Researcher: The surface our minibinder covers is a long, largely hydrophobic face formed by the helices of a bacterial ESAT-6-like protein. The binder lays two helices along it.

The target sequence is: MKLTIDTVAVESISTTVEELIEQYKSQYQKVYESATNMSTYWDGDAKKTYVEKVEAFKTDFQNMVEVLVNYTIKLKAIAKRYNEAETNAKSIADKMSGIK

The starting binder, our first reference, is: MTVREELREDVDGAFGLFRLAVDNAKRAADILLEAAEAIDDKRGRRNAKKLRAVGKNLKKLKKKATALDRKAYRELIDSPSENLQ

Computed backbone of the complex, before any changes:
């Protein structure tokens, strides 16, 4: 039974999430670079439409990076809350065992 | 167990949004790939090669995220074989 948070597991998961965030950013940057490189194929209204879609795409990517970062923060906060709750329960149990 | 339920909902939401982010990036890459393949020149072929690689890497990233979601549930939030806490 796992009443306690395994801090090694938290660190492993957090590290893996950070790696996934970097991989996502790397791929998003490549998509954006390719989109920018290809923008010169169009002129006039077609180019305007294309550029608007590329900029909306960039905004979506930036928002998704924020989502991923927030997940990492939530994961660490969950582990911290769990460890604090366990520490408090242990402190209470110790005090009761040593009833003064 | 309100705390456990809140944690589960937060993890579900976060990984759901992450998978959506990856899917949107792949959709964008696939749209650009189609455009690059329609451009019959060296730059179009170069961009198509890059976008194919991006698509492949995003598929792998989604699989990694799904595996991590399952691991996070098992290790930190919940276990199907364990009852409480």
């Amino acid at each position: 039974m796992k009443l306690t948070i395994d801090t090694v597991a938290v660190e492993s998961i957090s590290t893996t999430v950070e790696e996934l965030i970097e991989q996502y950013k790397s791929q998003y940057q490549k998509v954006y670079e390719s989109a920018t490189n290809m923008s010169t194929y169009w002129d006039g209204d077609a180019k305007k439409t294309y550029v608007e879609k590329v900029e909306a795409f960039k905004t979506d990517f930036q928002n998704m990076v924020e989502v991923l970062v927030n997940y990492t923060i939530k994961l660490k906060a969950i582990a911290k809350r769990y460890n604090e709750a366990e520490t408090n329960a242990k402190s209470i149990a110790d005090k009761m065992s040593g009833i003064k | 167990m309100t705390v456990r339920e809140e944690l589960r909902e937060d993890v579900d939401g976060a990984f759901g949004l992450f998978r959506l982010a990856v899917d949107n990036a792949k959709r964008a890459a696939d749209i650009l790939l189609e455009a690059a393949e329609a451009i019959d020149d060296k730059r179009g072929r170069r961009n198509a090669k890059k976008l194919r690689a991006v698509g492949k890497n995003l598929k792998k990233l989604k699989k990694k995220a799904t595996a991590l979601d399952r691991k996070a549930y098992r290790e930190l939030i919940d276990s199907p074989s364990e009852n409480l806490q």

Modeller: Every structure and change in binding here comes from computer prediction, with nothing measured at the bench. Each design mutates the reference, meaning the best binder so far, and is ranked against it.

Researcher: What happens with phenylalanine in place of Glu6 and alanine in place of Lys50?

Modeller: The design ranks far lower. Glu6 forms a salt bridge with the target's Arg81, whereas phenylalanine only rests against it, and the binder shifts. Lys50 hardly reaches the target, so the lost charge pair is the likelier cause.

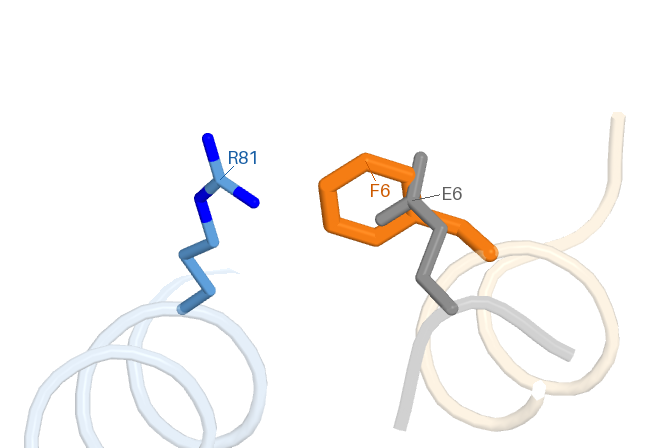
Phenylalanine (orange) in place of Glu6 (gray, overlaid on the new pose), with the target's Arg81 in blue. Each close-up shows one of several predicted models, with close polar atoms joined by dashes; the text follows the consensus of the predictions, so the two can differ.

Researcher: And isoleucine in place of Val3, with glutamine in place of Leu61?

Modeller: Predicted affinity is much lower. Leu61 lies against the target's Leu20, Gln23 and Tyr24. Glutamine keeps those neighbours and hydrogen-bonds to Gln23, but the pose moves. Position 3 stays peripheral, so I suspect a polar amide suits this greasy patch poorly.

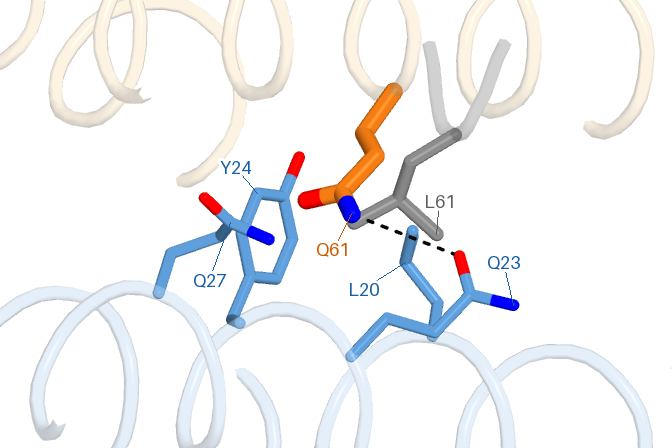
Glutamine in place of Leu61, with target residues Leu20, Gln23, Tyr24 and Gln27.

Researcher: What about tyrosine in place of Ala25 and isoleucine in place of Leu76?

Modeller: The ranking is about level, so neither is kept. As the binder shifts, position 25 trades the target's Phe61 for Tyr24 and Met64. Isoleucine retains the target's Val10 and Ile13 and adds Ala9 and Leu75. Losses around the binder's Ala21 and Leu32 may offset these gains.

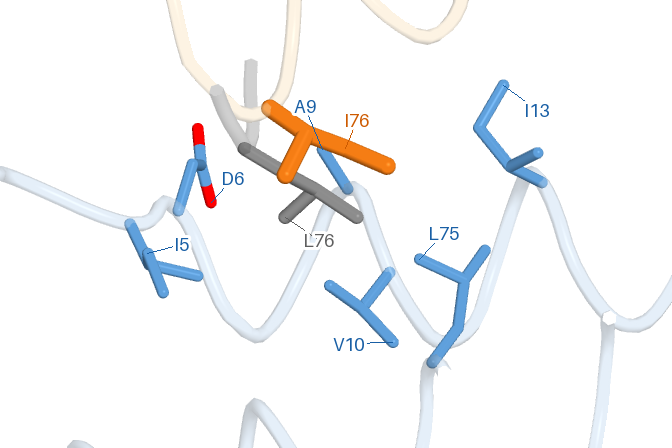
Isoleucine in place of Leu76, with target residues including Ala9, Val10, Ile13 and Leu75.

Researcher: Suppose we put alanine in place of Ile39 and asparagine in place of Gln85.

Modeller: That ranks lower. Ile39, in the loop between the binder's helices, leans on the target's Tyr41. Alanine meets the target's Ala46 and Lys47 instead, in a shifted pose, and the binder's Arg43 loses its hydrogen bond to Tyr41. Gln85 has little contact to lose, which points toward the loop mutation.

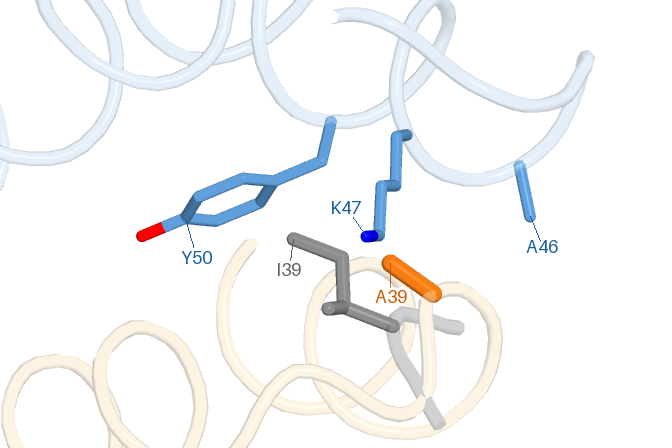
Alanine in place of Ile39, with the target's Ala46, Lys47 and Tyr50.

Researcher: How does phenylalanine in place of both Val22 and Glu75 fare?

Modeller: Predicted affinity is essentially unchanged. The rings settle on the target's Tyr24 and Ala9, respectively, which the old side chains only graze. However, the binder's Leu61 lets go of the target's Leu20 and Tyr24, so new packing seems to displace old.

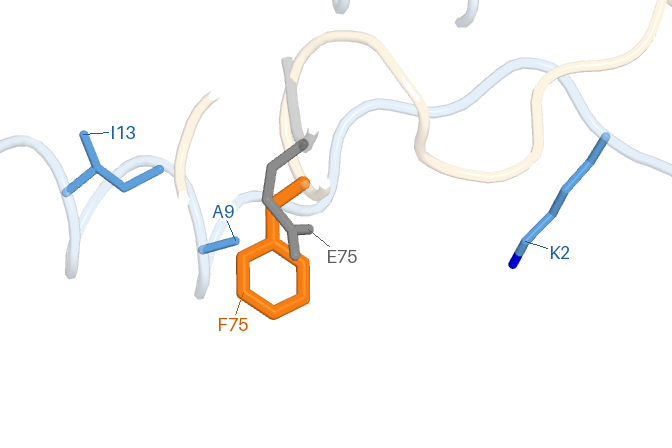
Phenylalanine in place of Glu75, with the target's Lys2, Ala9 and Ile13.

Researcher: And glutamate in place of Arg27, with lysine in place of Arg43?

Modeller: It ranks about the same as the reference. Neither residue at position 27 holds a lasting contact. Lysine still lies against the target's Asn37 and Tyr41 but lacks arginine's hydrogen bonds to them and to Thr40, suggesting those bonds are dispensable.

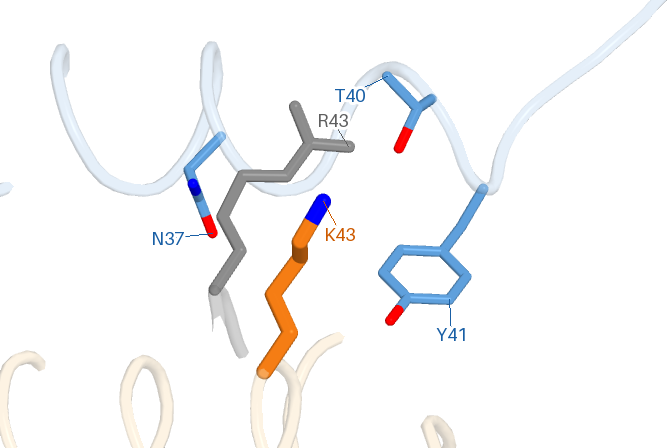
Lysine in place of Arg43, with the target's Asn37, Thr40 and Tyr41.

Researcher: What comes of asparagine in place of Leu51 and lysine in place of Ala53?

Modeller: A far lower ranking. Leucine's packing against the target's Ser34 becomes a hydrogen bond, and the binder's Asp41 loses hold of the target's Tyr41. Position 53 stays off the interface. Asparagine may not repay the cost of shedding its water, though the mutations aren't separated.

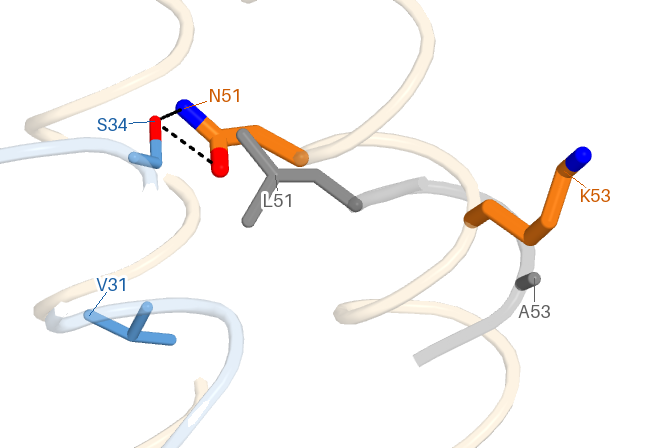
Asparagine in place of Leu51 and lysine in place of Ala53, with the target's Val31 and Ser34.

Researcher: Take leucine in place of Ala25 and proline in place of Lys64.

Modeller: Predicted affinity is far lower. Lys64 lies on the target's Leu20 and hydrogen-bonds to Gln23; proline does neither and tends to disrupt helices. The pose shifts, and leucine reaches the target's Tyr24 and Met64, as tyrosine does without a net penalty. That makes proline the stronger suspect.

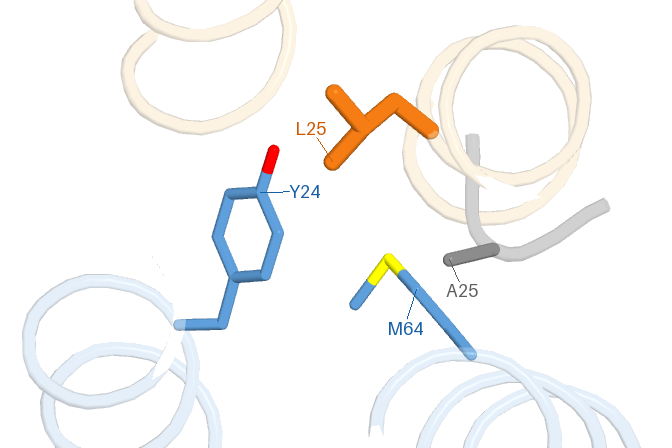
Leucine in place of Ala25, with the target's Tyr24 and Met64.

Researcher: What about tryptophan in place of Phe15 and tyrosine in place of Lys64?

Modeller: This design ranks lower. Tryptophan keeps the contact with the target's Tyr71, while tyrosine touches the target's Thr16 and Leu20 but gives up the bond to Gln23. The binder shifts, perhaps to accommodate the larger rings, and its Leu17 leaves the target's Val67.

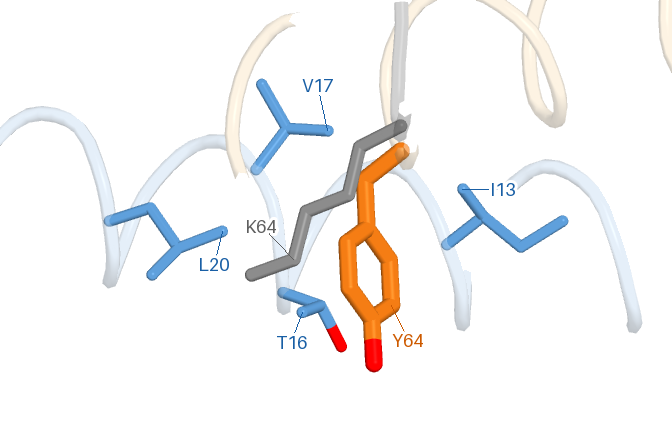
Tyrosine in place of Lys64, with the target's Ile13, Thr16, Val17 and Leu20.

Researcher: And phenylalanine in place of Ala21, with lysine in place of Ala29?

Modeller: Predicted affinity is lower. Ala21 fits against the target's Tyr24 and Met64, whereas phenylalanine meets Met64 and Leu68 in a shifted pose. Lysine finds no steady partner, and the binder's Leu32 and Ala36 lose packing. The ring may be too big for the original fit.

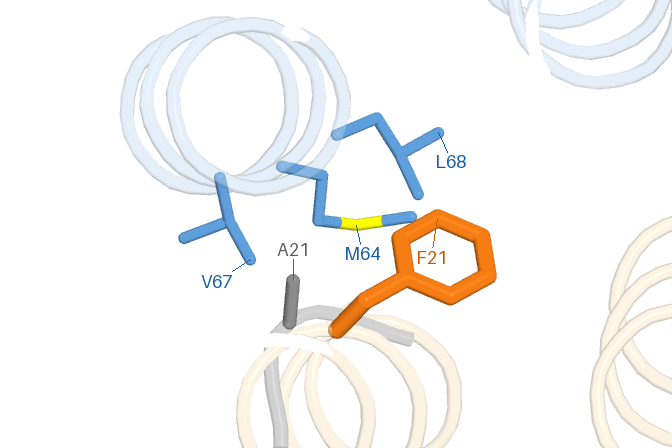
Phenylalanine in place of Ala21, with the target's Met64, Val67 and Leu68.

Researcher: How about glutamate in place of Asn24 and lysine in place of Arg43?

Modeller: It ranks higher and becomes the reference, carrying both mutations forward. Glutamate only brushes the target's Met64, where asparagine has no stable contact. Lysine keeps arginine's interactions apart from the hydrogen bond to the target's Tyr41. Elsewhere, the binder's Glu6, Asp10 and Leu17 gain packing on the target's Ile78, Leu75 and Met64, respectively. The earlier neutral design with Lys43 hints that Glu24 matters, but its own contacts don't explain the gain.

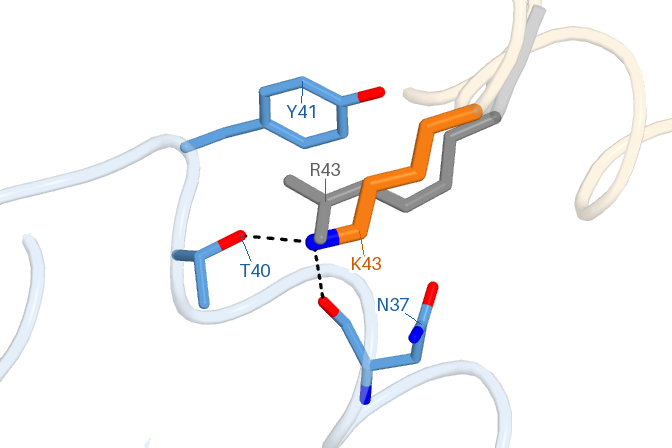
Lysine in place of Arg43, alongside target residues Asn37, Thr40 and Tyr41.

Researcher: From there, what about aspartate in place of Glu6 and leucine in place of Asn47?

Modeller: The pair ranks lower. Aspartate keeps the charge but appears too short to reach the target's Arg81 and Ile78. Leucine rests on the target's Ser34 and Met38 but cannot reproduce asparagine's hydrogen bonds to Ser34 and Asn37. Either loss could be responsible.

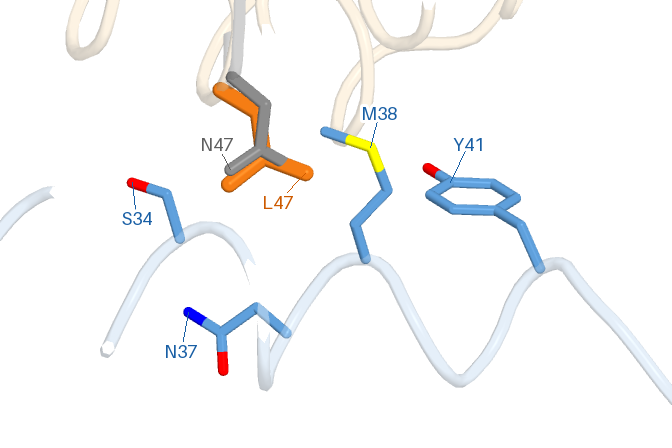
Leucine in place of Asn47, with the target's Ser34, Asn37, Met38 and Tyr41.

Researcher: And isoleucine in place of Leu17, with glutamate in place of Leu32?

Modeller: Predicted affinity is much lower. Leu17 nestles against the target's Met64, Val67 and Leu68, while isoleucine merely skims Val67. Position 32 leaves the target's Ala35 and Tyr50 for Phe57 as the binder moves. A charge in those hydrophobic surroundings is probably costly, and isoleucine's different branching may add to that.

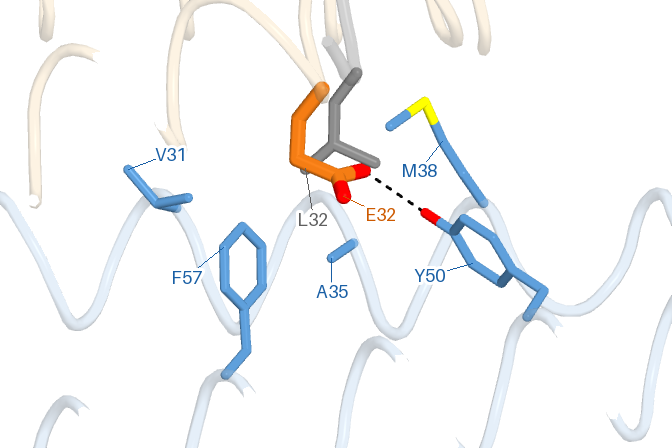
Glutamate in place of Leu32, with the target's Val31, Ala35, Met38, Tyr50 and Phe57.

Researcher: Consider alanine in place of Leu17 and methionine in place of Leu61.

Modeller: That ranks lower. Alanine scarcely reaches the target's Met64, Val67 and Leu68, and methionine keeps the target's Gln23 and Tyr24 but drops Leu20. Both remain nonpolar, so size and shape appear to matter too.

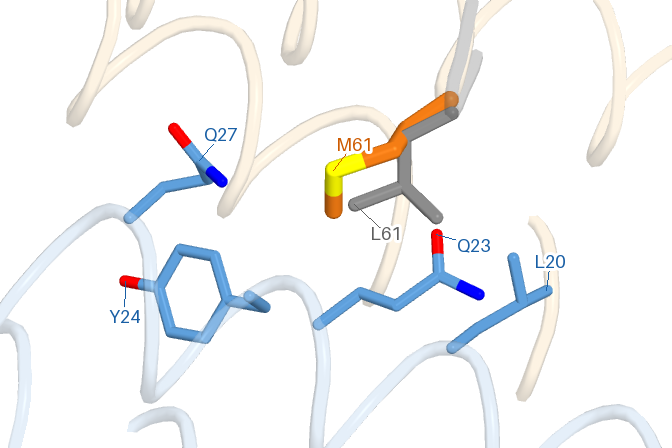
Methionine in place of Leu61, with the target's Leu20, Gln23, Tyr24 and Gln27.

Researcher: What do methionine in place of Val3 and tryptophan in place of Asp10 do?

Modeller: They leave the ranking about where it is, and the reference stays. Methionine keeps the target's Tyr82 and adds Ile5. Tryptophan retains the target's Tyr71 and Leu75, loses Lys74, reaches Ile13 and Ile78, and hydrogen-bonds to the Tyr71 backbone. The wider contact brings no evident benefit.

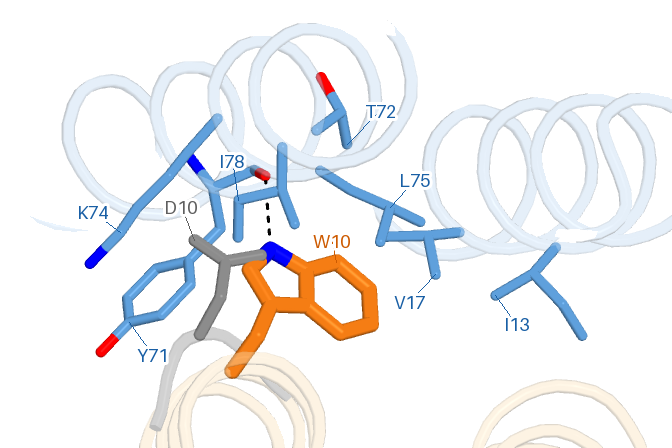
Tryptophan in place of Asp10, with target residues including Ile13, Tyr71, Leu75 and Ile78.

Researcher: And asparagine in place of Val3, with tryptophan in place of Ala14?

Modeller: The design ranks far lower. The binder adopts a different pose altogether. Ala14 sits against the target's Tyr71, but tryptophan lands among its Tyr24, Tyr28, Phe57 and their neighbours, and position 3 moves from the target's Tyr82 to Met38. Plausibly the original site has no room for so large a ring.

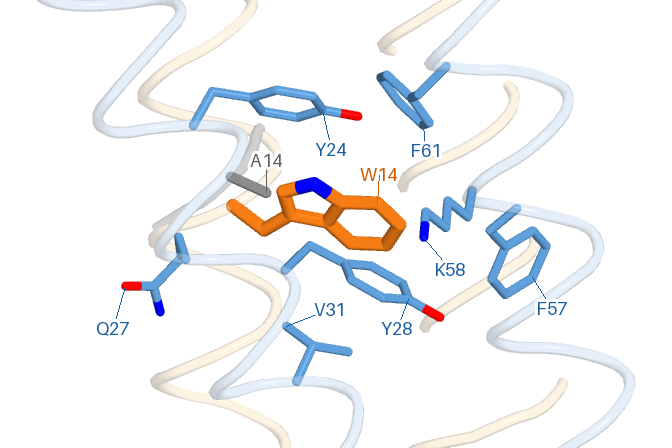
Tryptophan in place of Ala14, with target residues including Tyr24, Tyr28, Phe57 and Phe61.

Researcher: What about isoleucine in place of Val3 and lysine in place of Leu61?

Modeller: Far lower predicted affinity. The binder docks differently, with isoleucine on the target's Met38 and lysine on its Val67, away from the Leu20 and Tyr24 patch. As with glutamine, polarity at position 61 is the likely problem, although both designs also carry Ile3, so I can't exclude that.

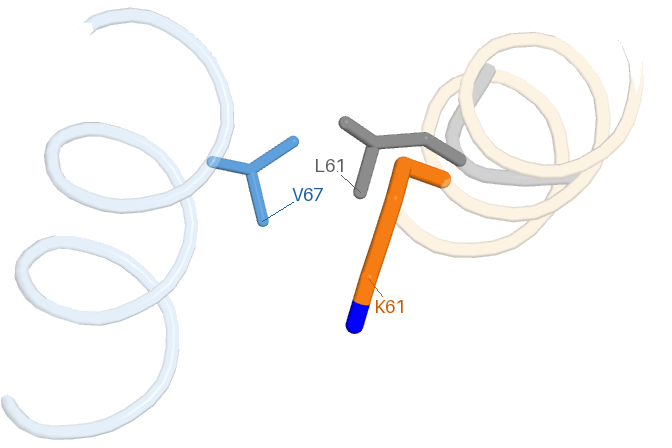
Lysine in place of Leu61, with the target's Val67.

Researcher: How do valine in place of Asp10 and isoleucine in place of Ala28 fare?

Modeller: Predicted affinity is higher, and both join the reference. Their partners are unchanged: the target's Tyr71, Lys74 and Leu75 for position 10, and its Phe57 for position 28. Valine may avoid the cost of partly burying a charge, and isoleucine may cover the aromatic ring more fully. The binder's Leu7 also gains the target's Val10. Neither mutation can be credited alone.

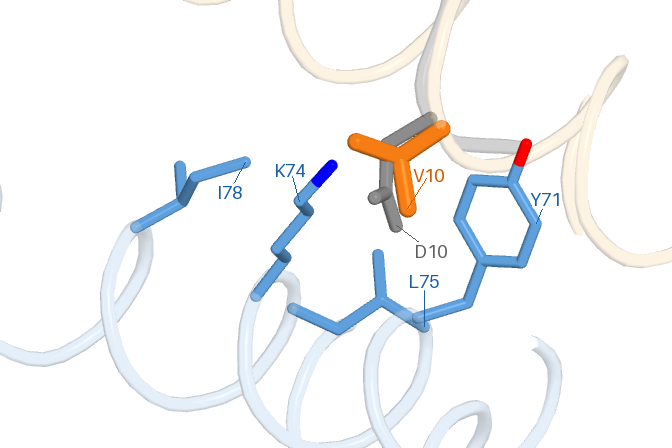
Valine in place of Asp10, with the target's Tyr71, Lys74, Leu75 and Ile78.

Researcher: And methionine in place of Phe15, with tyrosine in place of Ala25?

Modeller: It ranks much lower. Methionine keeps the target's Val17 and adds Leu20. Tyrosine extends from the target's Phe57 to Tyr24, Tyr28 and Val31, while the binder's Phe18 loses the target's Ile21. The contacts don't readily explain so large a drop. Tyr25 is tolerated in an earlier design, so the cause could be the missing Phe15 ring or crowding specific to this reference.

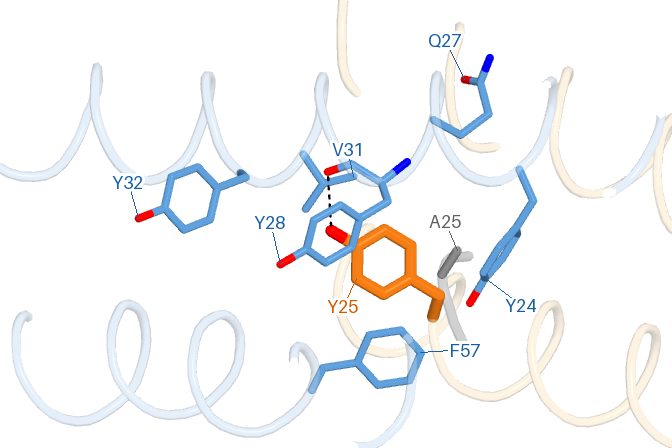
Tyrosine in place of Ala25, with target residues including Tyr24, Tyr28, Val31 and Phe57.

Researcher: Which design is best overall?

Modeller: The one with valine in place of Asp10, glutamate in place of Asn24, isoleucine in place of Ala28 and lysine in place of Arg43. It ranks far higher than the start, and its interface is predicted with confidence.

Its sequence is: MTVREELREVVDGAFGLFRLAVDEAKRIADILLEAAEAIDDKKGRRNAKKLRAVGKNLKKLKKKATALDRKAYRELIDSPSENLQ

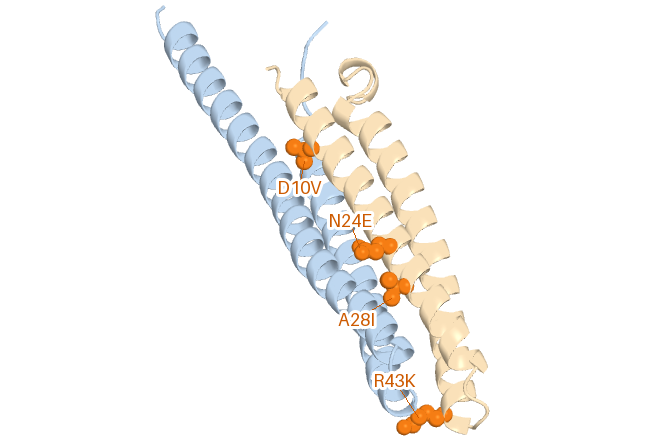
The final complex, with the target pale blue, the binder pale orange and the mutated side chains as orange spheres.

Researcher: So what does this target want from a binder?

Modeller: The predictions favor well-fitted hydrophobic side chains along both helices, though paired mutations make each assignment an inference. On the binder's first helix, that means Val10 against the target's Tyr71 and Leu75, Leu17 against its Met64, Val67 and Leu68, Ile28 on its Phe57, and Leu32 by its Ala35 and Met38. The binder's Phe15 and Phe18 supply aromatic packing, while positions 14 and 21 seem best kept small. The binder's Ile39, Leu51 and Leu61 continue the nonpolar surface over the target's Tyr41, Ser34 and Leu20, respectively.

Polar side chains are favored where they reach a partner: the binder's Glu6 with the target's Arg81, Asn47 with its Ser34 and Asn37, and Lys64 with its Gln23. The predictions argue against polar or charged residues at binder positions 32, 51 and 61, proline within the second helix, and large rings at positions 14 and 21.